The site on this nucleotidyltransferase poses a problem of mixed chemistry. Its largely helical surface sets charged and polar side chains among aliphatic and aromatic ones, and a partner that covers it must compensate for the water stripped from any polar group it buries. The binder here is a nanobody, numbered sequentially along its chain rather than by an antibody scheme.

Target sequence: MTDDRMYLQDILDRFSRIEVYTKGGKTEFLQSSLIQDGVIRCFEVIGEAVKLLSPELRQTYSDIPWRRIAGFRDVLIHNYAGINLEEVWNVVEYNLPDLKSKIVQILSK

Starting nanobody: QLQLVESGGGLVQAGGSMRLSCAASRNLDILWEGWHRQAPGKQRELVAKILLDVPTYADSVKGRFTISRDNTKNTVYLQMNSLKVEDTAVYYCAALVSSSGKEYWGQGTQVTVSS

This is the structural model for those sequences.
Amino acid sequence: MTDDRMYLQDILDRFSRIEVYTKGGKTEFLQSSLIQDGVIRCFEVIGEAVKLLSPELRQTYSDIPWRRIAGFRDVLIHNYAGINLEEVWNVVEYNLPDLKSKIVQILSK
Amino acid sequence: QLQLVESGGGLVQAGGSMRLSCAASRNLDILWEGWHRQAPGKQRELVAKILLDVPTYADSVKGRFTISRDNTKNTVYLQMNSLKVEDTAVYYCAALVSSSGKEYWGQGTQVTVSS
């Protein structure tokens, strides 16, 4: 319970960092290994934090794809040198805003 | 090992609709699942993919095709509307298992759109 709030705050922090890193858009992200590395590291931290959340919290907020978020981190670890950067960008562009909003909602309770 | 079984292909008239299904044999840690297609003499191309519950589409099919997933049946669907002759191809279901990083592919199902 108390640990869950700390992990959720870590997740939220990392989503916010990704937003800052990617303000320059897709083209800049695809051209900059520094931005790429920073974003990927944030997703690794997010995935680890998700794995540490209590089963009860994950069941209560089952509209969040917790297992797939953790799985994304696993793929990044196994395929770092051959990462599909388009897929990373798609997560930033299409998934992150909704996921961040949901984390904010959990923390507001 | 993950087995992917496609169904629903066949012959359809231009302007018509068809739904493809892809059933997964196991409830594994699938990161993404999707559909690719290959027309004769052409390279295989992505049609639609679900990653982290968000669908993405090739430009050529946007607004006409819809990918969806039924987690209770471990099945992914491709609803194809307003079909064109250019959509004629073998359609392959594919999935990535996150724990291994391995991609699995179905055998493919033929979709033929007649004018």

Every structure and outcome described here is a computed view of the interface, not a laboratory measurement.

At the start, the binder's Asp29, Glu33 and Lys49 form salt bridges with target Arg67, Arg68 and Glu87, respectively. Leucines in the binder's CDR1 and CDR3 loops cover target Phe72 and Val75, while CDR2 lies against target Val91, Tyr94 and Asn95. Each step alters the best design so far, called the parent, and is compared with it.

The first step combines Ile30→Glu, Glu33→Asp and Leu52→Met. Taken together, these changes are predicted to make the nanobody bind less tightly than the parent. In the parent, Ile30 makes a backbone hydrogen bond to target Arg68, Glu33 pairs with that arginine, and Leu52 rests against it. The variant cannot be placed reliably. A shorter acid might struggle to reach the arginine, but no change can be singled out, and none is kept.

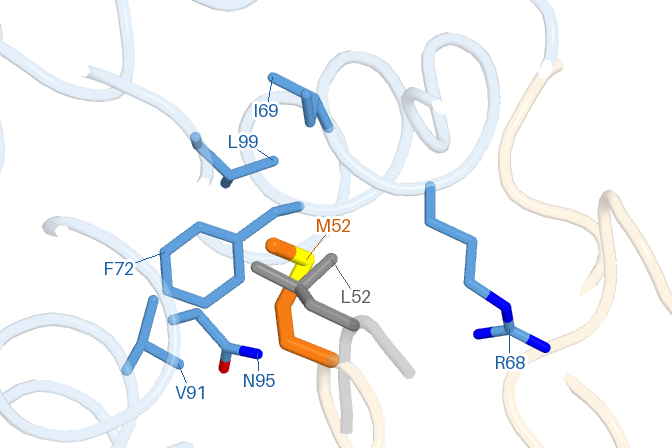
Leu52→Met near target Arg68, Val91 and Asn95, with the old side chain gray, the new one orange and target residues blue. Each close-up shows one of several predicted models, with close polar atoms joined by dashes; the text goes by what most predictions agree on, which may be fewer bonds.

Under Leu52→Ile, predicted binding is better. The leucine touches target Arg68, Val91 and Asn95. Isoleucine keeps the first two, adds target Pro65 and Phe72, and moves its backbone hydrogen bond from Asn95 to Arg68, while binder Asp53 gains a hydrogen bond to target Asn95. Since the two side chains are isomers, the benefit probably comes from shape. This variant becomes the parent.

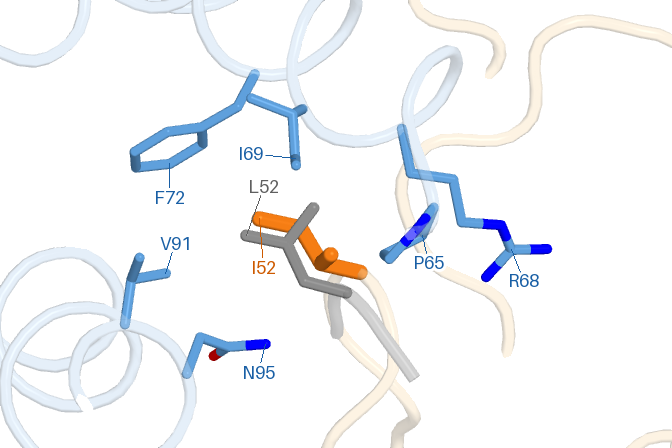
Leu52→Ile among target Pro65, Arg68, Phe72 and Val91.

In the next step, Leu51→Asn renders the modelled binder far less sticky toward the target. Leu51, in CDR2, lies against target Glu87 and Val91, whereas the variant has no dependable placement. An amide of similar size is plausibly a poor substitute for hydrocarbon beside a valine, and the leucine stays.

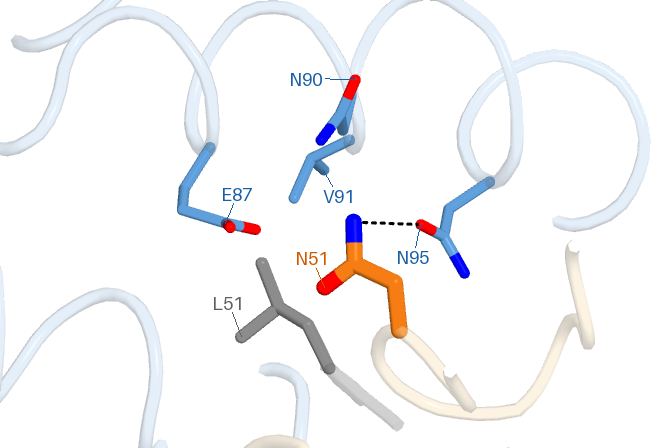
Leu51→Asn beside target Glu87, Asn90 and Val91.

With Lys49→His in place, binding is expected to be much weaker than for the parent. This CDR2 lysine forms the salt bridge to target Glu87, and no trustworthy complex emerges for the variant. Histidine is shorter and mostly uncharged at neutral pH, so it probably cannot sustain the pairing. Lysine is retained.

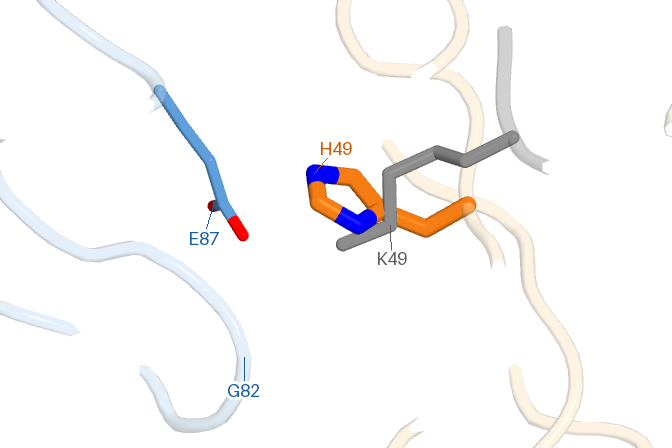
Lys49→His with target Gly82 and Glu87.

Taken alone, the Thr56→Ile variant may well bind far more tightly than the parent, according to the prediction. Threonine at this CDR2 position only grazes target Asn90, but isoleucine settles against both Asn90 and Tyr94. Trading a hydroxyl for an ethyl group likely supplies the reach and nonpolar surface to meet the aromatic ring. Elsewhere, binder Leu51 reaches target Asn90, binder Ile52 exchanges target Phe72 for Asn95, and binder Ser99 gains a backbone hydrogen bond to target His78. The change is carried forward.

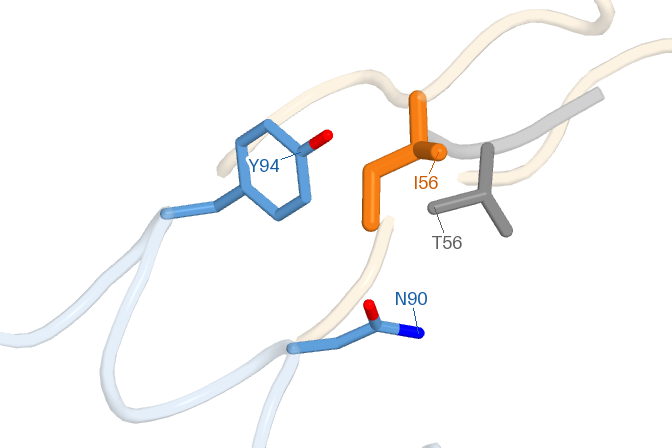
Thr56→Ile beside target Asn90 and Tyr94.

Under Leu31→Val, Asp53→His and Val54→Ala, computed binding is far worse. Binder His53 hydrogen-bonds to target Asp98, replacing a close approach of like charges, which looks favorable. However, binder position 31 gives up target Val75, position 54 gives up target Tyr94, and binder Ile30 and Leu51 lose their backbone hydrogen bonds. These losses may outweigh the gains, though the individual effects cannot be separated. The parent stands.

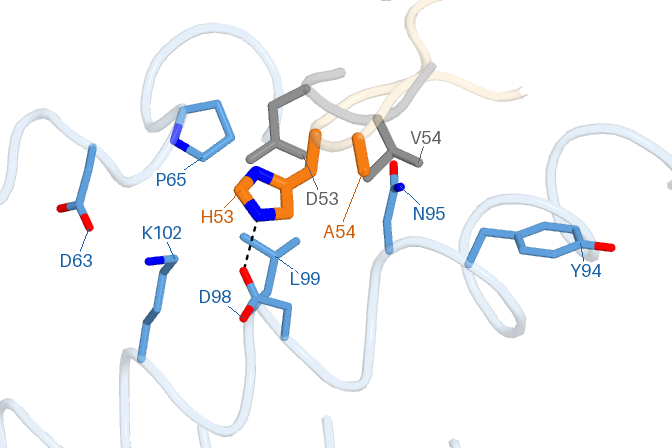
Asp53→His and Val54→Ala near target Pro65, Tyr94, Asn95 and Asp98.

In the following step, Ile56→Trp is predicted to render the binder far less sticky. The isoleucine's contacts with target Asn90 and Tyr94 disappear, and tryptophan finds no lasting replacement. Hydrophobicity alone seems insufficient here, perhaps because the broad, rigid indole cannot fit where a compact branched chain does. Isoleucine remains.

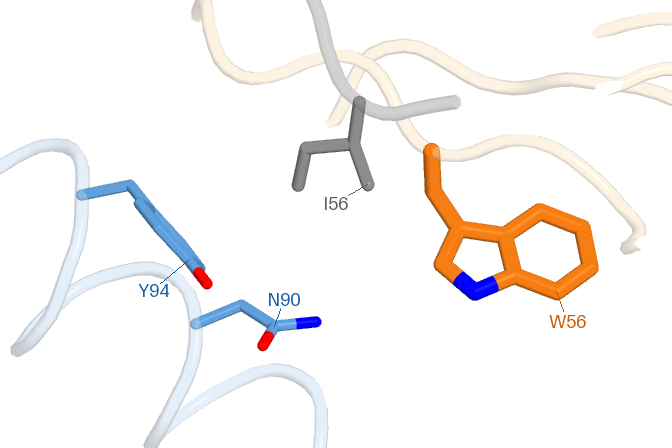
Ile56→Trp beside target Asn90 and Tyr94.

With Ile30→Tyr, Leu31→Val and Glu33→Tyr in place in CDR1, predicted binding is much weaker than for the parent. The original residues provide a backbone hydrogen bond and a salt bridge to target Arg68, along with cover for target Phe72 and Val75. Removing the acid is a plausible cause, as is the added aromatic bulk, but the variant's placement is too uncertain to decide. The set is discarded.

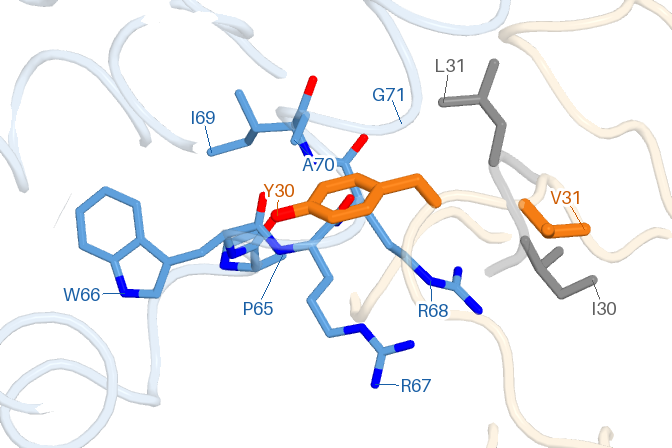
Ile30→Tyr and Leu31→Val, laid onto the parent's pose, near target Arg67, Arg68 and Gly71.

Taken alone, the Leu51→Thr variant is expected to bind far less tightly than the parent. Threonine preserves the backbone hydrogen bond that this position now makes to target Asn95, but loses the leucine's packing against target Glu87, Asn90 and Val91. It appears too short and polar to fill that space, and is not adopted.

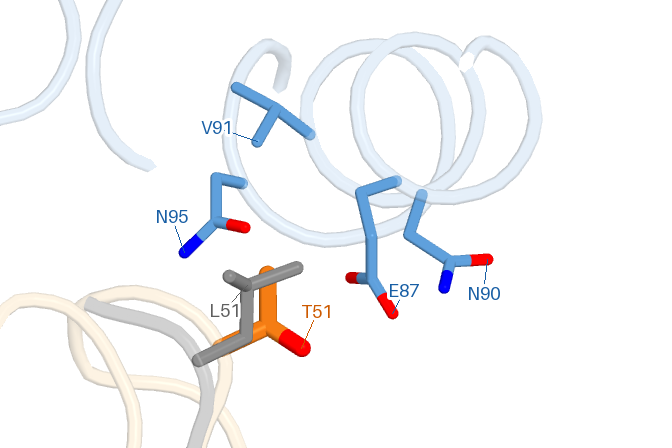
Leu51→Thr with target Glu87, Asn90, Val91 and Asn95.

Under Leu51→Ser, modelled binding is far worse. Serine keeps the backbone bond to target Asn95 and even adds a hydrogen bond to that residue, yet forfeits the same packing. A new hydrogen bond largely replaces one made to water, so it probably cannot repay the loss of buried hydrocarbon. Leucine again stays.

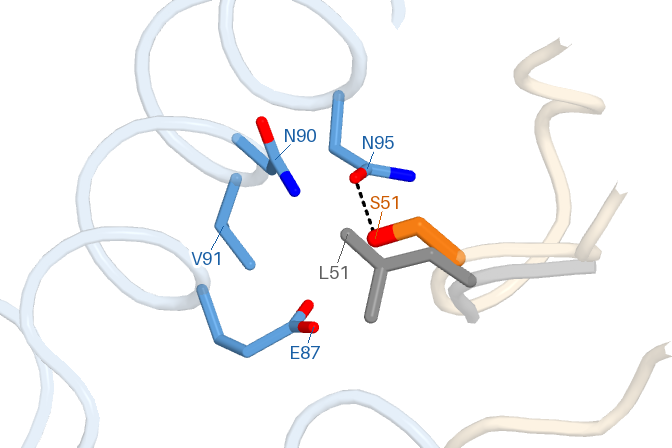
Leu51→Ser with target Glu87, Asn90, Val91 and Asn95.

In CDR3, Ser100→Asp renders the binder about as sticky as before in the prediction. Either residue merely brushes target His78, which may explain why the added charge matters little. Binder Gly101 gains a backbone hydrogen bond to target Asn79 without evident benefit, and the parent is unchanged.

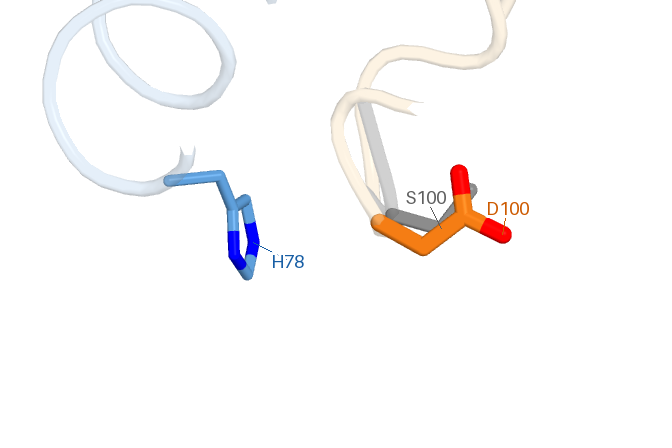
Ser100→Asp near target His78.

With Ile30→Val, Val97→Ala and Ser100→Asp in place, binding is predicted to be stronger than for the parent. Binder Val30 keeps the backbone hydrogen bond to target Arg68, and binder Ala97 lightly meets target Val75, where the former valine has no persistent contact. Binder Asp100 still skims target His78, and the bond from binder Gly101 to target Asn79 reappears. Because Ser100→Asp alone is neutral, the gain presumably involves one or both smaller side chains, though the contacts do not show how. All three changes enter the parent.

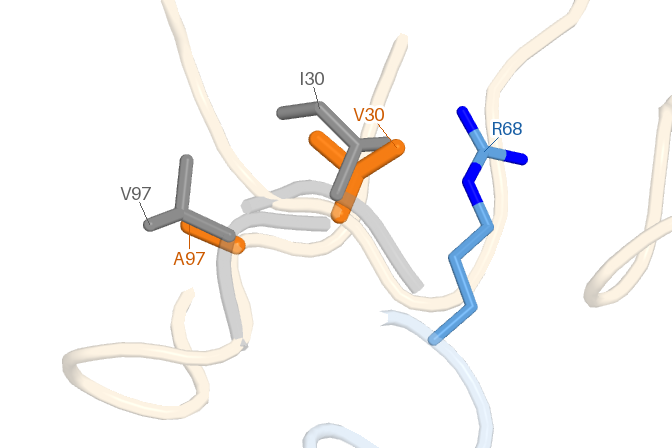
Ile30→Val and Val97→Ala with target Arg68.

Taken alone, the Gly101→Leu variant is computed to bind far less tightly than the parent. Leucine adds packing against target Val75 and His78, but the backbone hydrogen bond to target Asn79 vanishes, as does that from binder Ser99 to target His78. Glycine may allow a close approach or a CDR3 conformation that a side chain hinders, and it is retained.

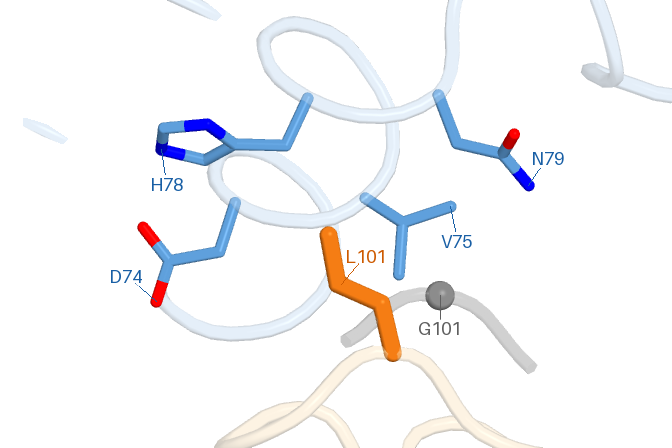
Gly101→Leu near target Val75, His78 and Asn79.

Under Val54→His, predicted binding is essentially unaffected. Both residues lean on target Tyr94 from CDR2, suggesting that this contact accepts either a branched hydrocarbon or a small ring. The parent keeps its valine.

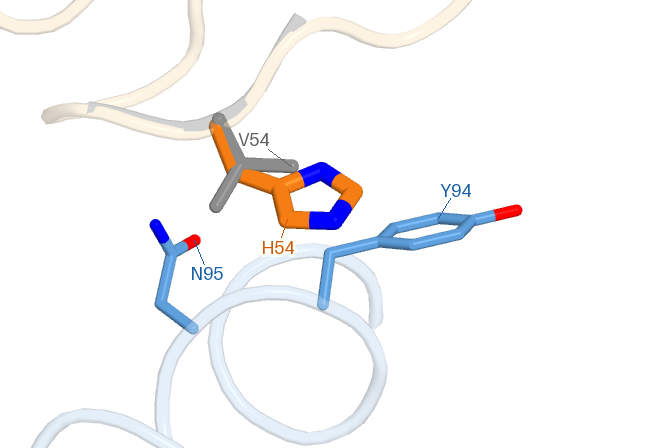
Val54→His beside target Tyr94 and Asn95.

In the next step, Ser98→Leu renders the modelled binder less sticky. This CDR3 serine sits against target Gly71, where the lack of a side chain lets a partner come close to the helix. Leucine keeps that contact and extends to target Arg68, but binder Leu31 loses target Val75. The extra bulk may displace its neighbor, and the change is dropped.

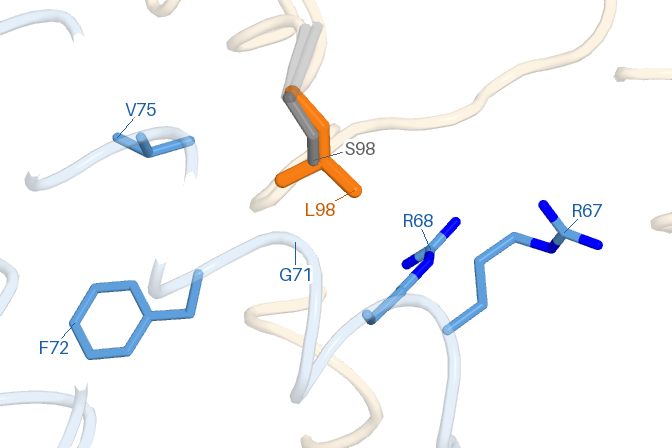
Ser98→Leu among target Arg68, Gly71 and Val75.

With Ser98→Ala, Ser99→Ile and Gly101→Ala in place, expected binding is weaker than for the parent. Binder Ala98 still meets target Gly71. Binder Ile99 and Ala101, however, lose the backbone hydrogen bonds to target His78 and Asn79, offering instead a glancing touch on His78 and packing against target Val75. The pattern recalls Gly101→Leu and suggests that the loop's backbone geometry matters, although no single change is isolated. None is kept.

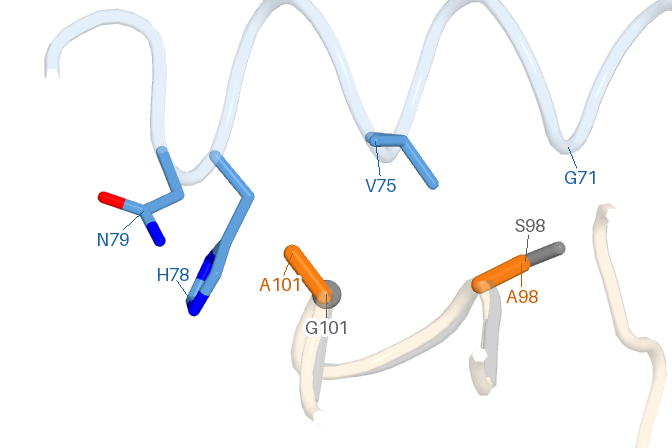
Ser98→Ala and Gly101→Ala near target Gly71, Val75, His78 and Asn79.

Taken alone, the Leu31→Val variant may well bind as tightly as the parent, by this prediction. Valine maintains the CDR1 contacts with target Phe72 and Val75 and adds target Gly71. This tolerance hints that the other changes drive the losses in the earlier combinations containing it, although those have a different parent. Leucine remains.

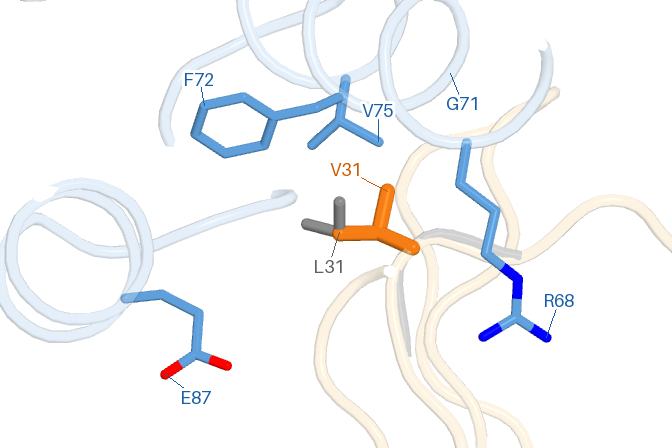
Leu31→Val beside target Gly71, Phe72 and Val75.

Under Ile56→Ser, computed binding is far worse. In the current parent, the isoleucine rests on target Tyr94, whereas serine holds no stable contact. Binder Leu51 also leaves target Glu87, and binder Gly101 loses its bond to target Asn79. Alongside threonine and tryptophan, this result points to a need for a medium-sized aliphatic chain, and isoleucine stays.

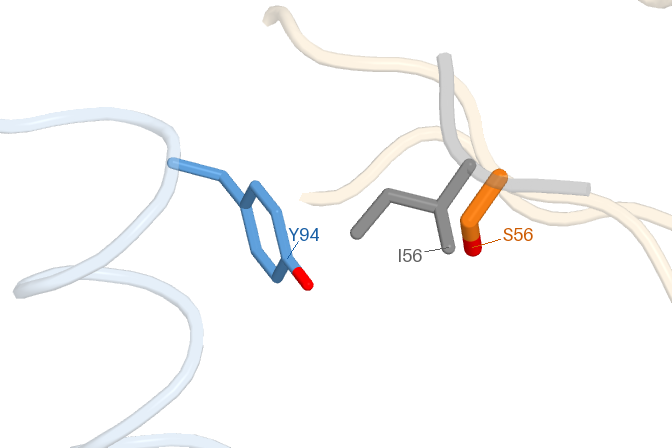
Ile56→Ser beside target Tyr94.

In combination, Trp32→Leu, Leu51→Phe and Ile52→Thr are predicted to render the binder far less sticky. The parent's Trp32, in CDR1, scarcely reaches target Glu87, but its Leu51 and Ile52 together cover target Pro65, Arg68, Glu87, Asn90, Val91 and Asn95. The variant yields no reliable arrangement, so crowding by phenylalanine and the polarity of threonine remain only possible explanations. The parent is retained.

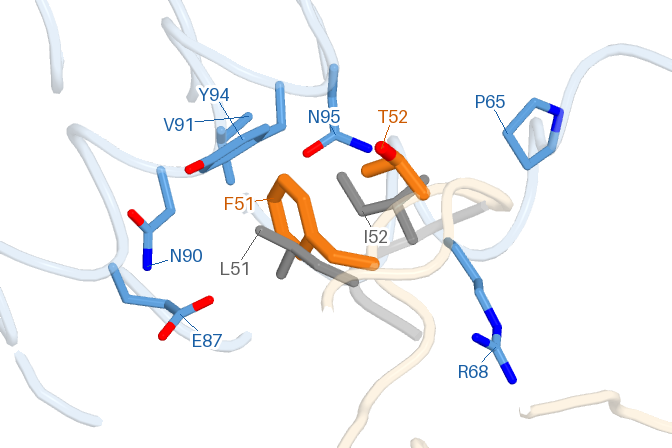
Leu51→Phe and Ile52→Thr, laid onto the parent's pose, near target Arg68, Glu87, Val91 and Asn95.

The best design overall carries Ile30→Val, Leu52→Ile, Thr56→Ile, Val97→Ala and Ser100→Asp. Its interface is modelled with confidence, and it is predicted to bind far better than the starting nanobody.

Final sequence: QLQLVESGGGLVQAGGSMRLSCAASRNLDVLWEGWHRQAPGKQRELVAKILIDVPIYADSVKGRFTISRDNTKNTVYLQMNSLKVEDTAVYYCAALASSDGKEYWGQGTQVTVSS

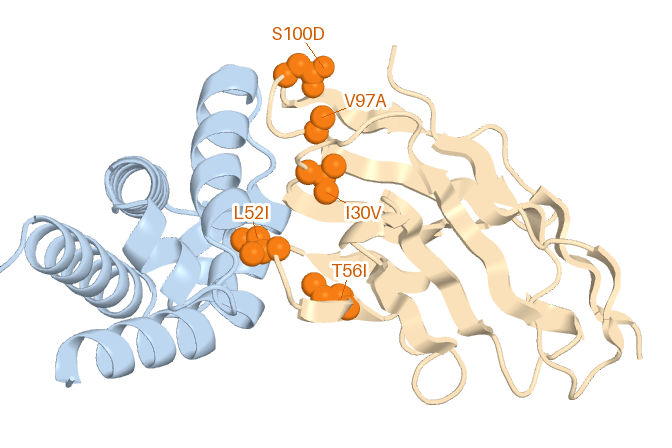
The whole final complex, with the target pale blue, the binder pale orange and the side chains that differ from the start as orange spheres.

For this target, the predictions favor a binder with closely fitted aliphatic side chains in CDR2: leucine at 51 against target Glu87, Asn90 and Val91, isoleucine at 52 against target Pro65, Arg68 and Val91, and isoleucine at 56 against target Tyr94. Around them, the favored designs keep complementary charges, with binder Lys49 facing target Glu87 and binder Asp29 and Glu33 facing target Arg67 and Arg68, although only the lysine is tested alone. In CDR3, they keep small residues, with binder Ser98 close to target Gly71 and binder Ser99 and Gly101 making backbone hydrogen bonds to target His78 and Asn79.

The binder has some latitude, tolerating valine at 31, histidine at 54 and either serine or aspartate at 100. The predictions disfavor small polar residues at 51 or 56, tryptophan at 56, histidine in place of Lys49, and bulk at 98 or 101 that gains new contacts at the expense of existing ones.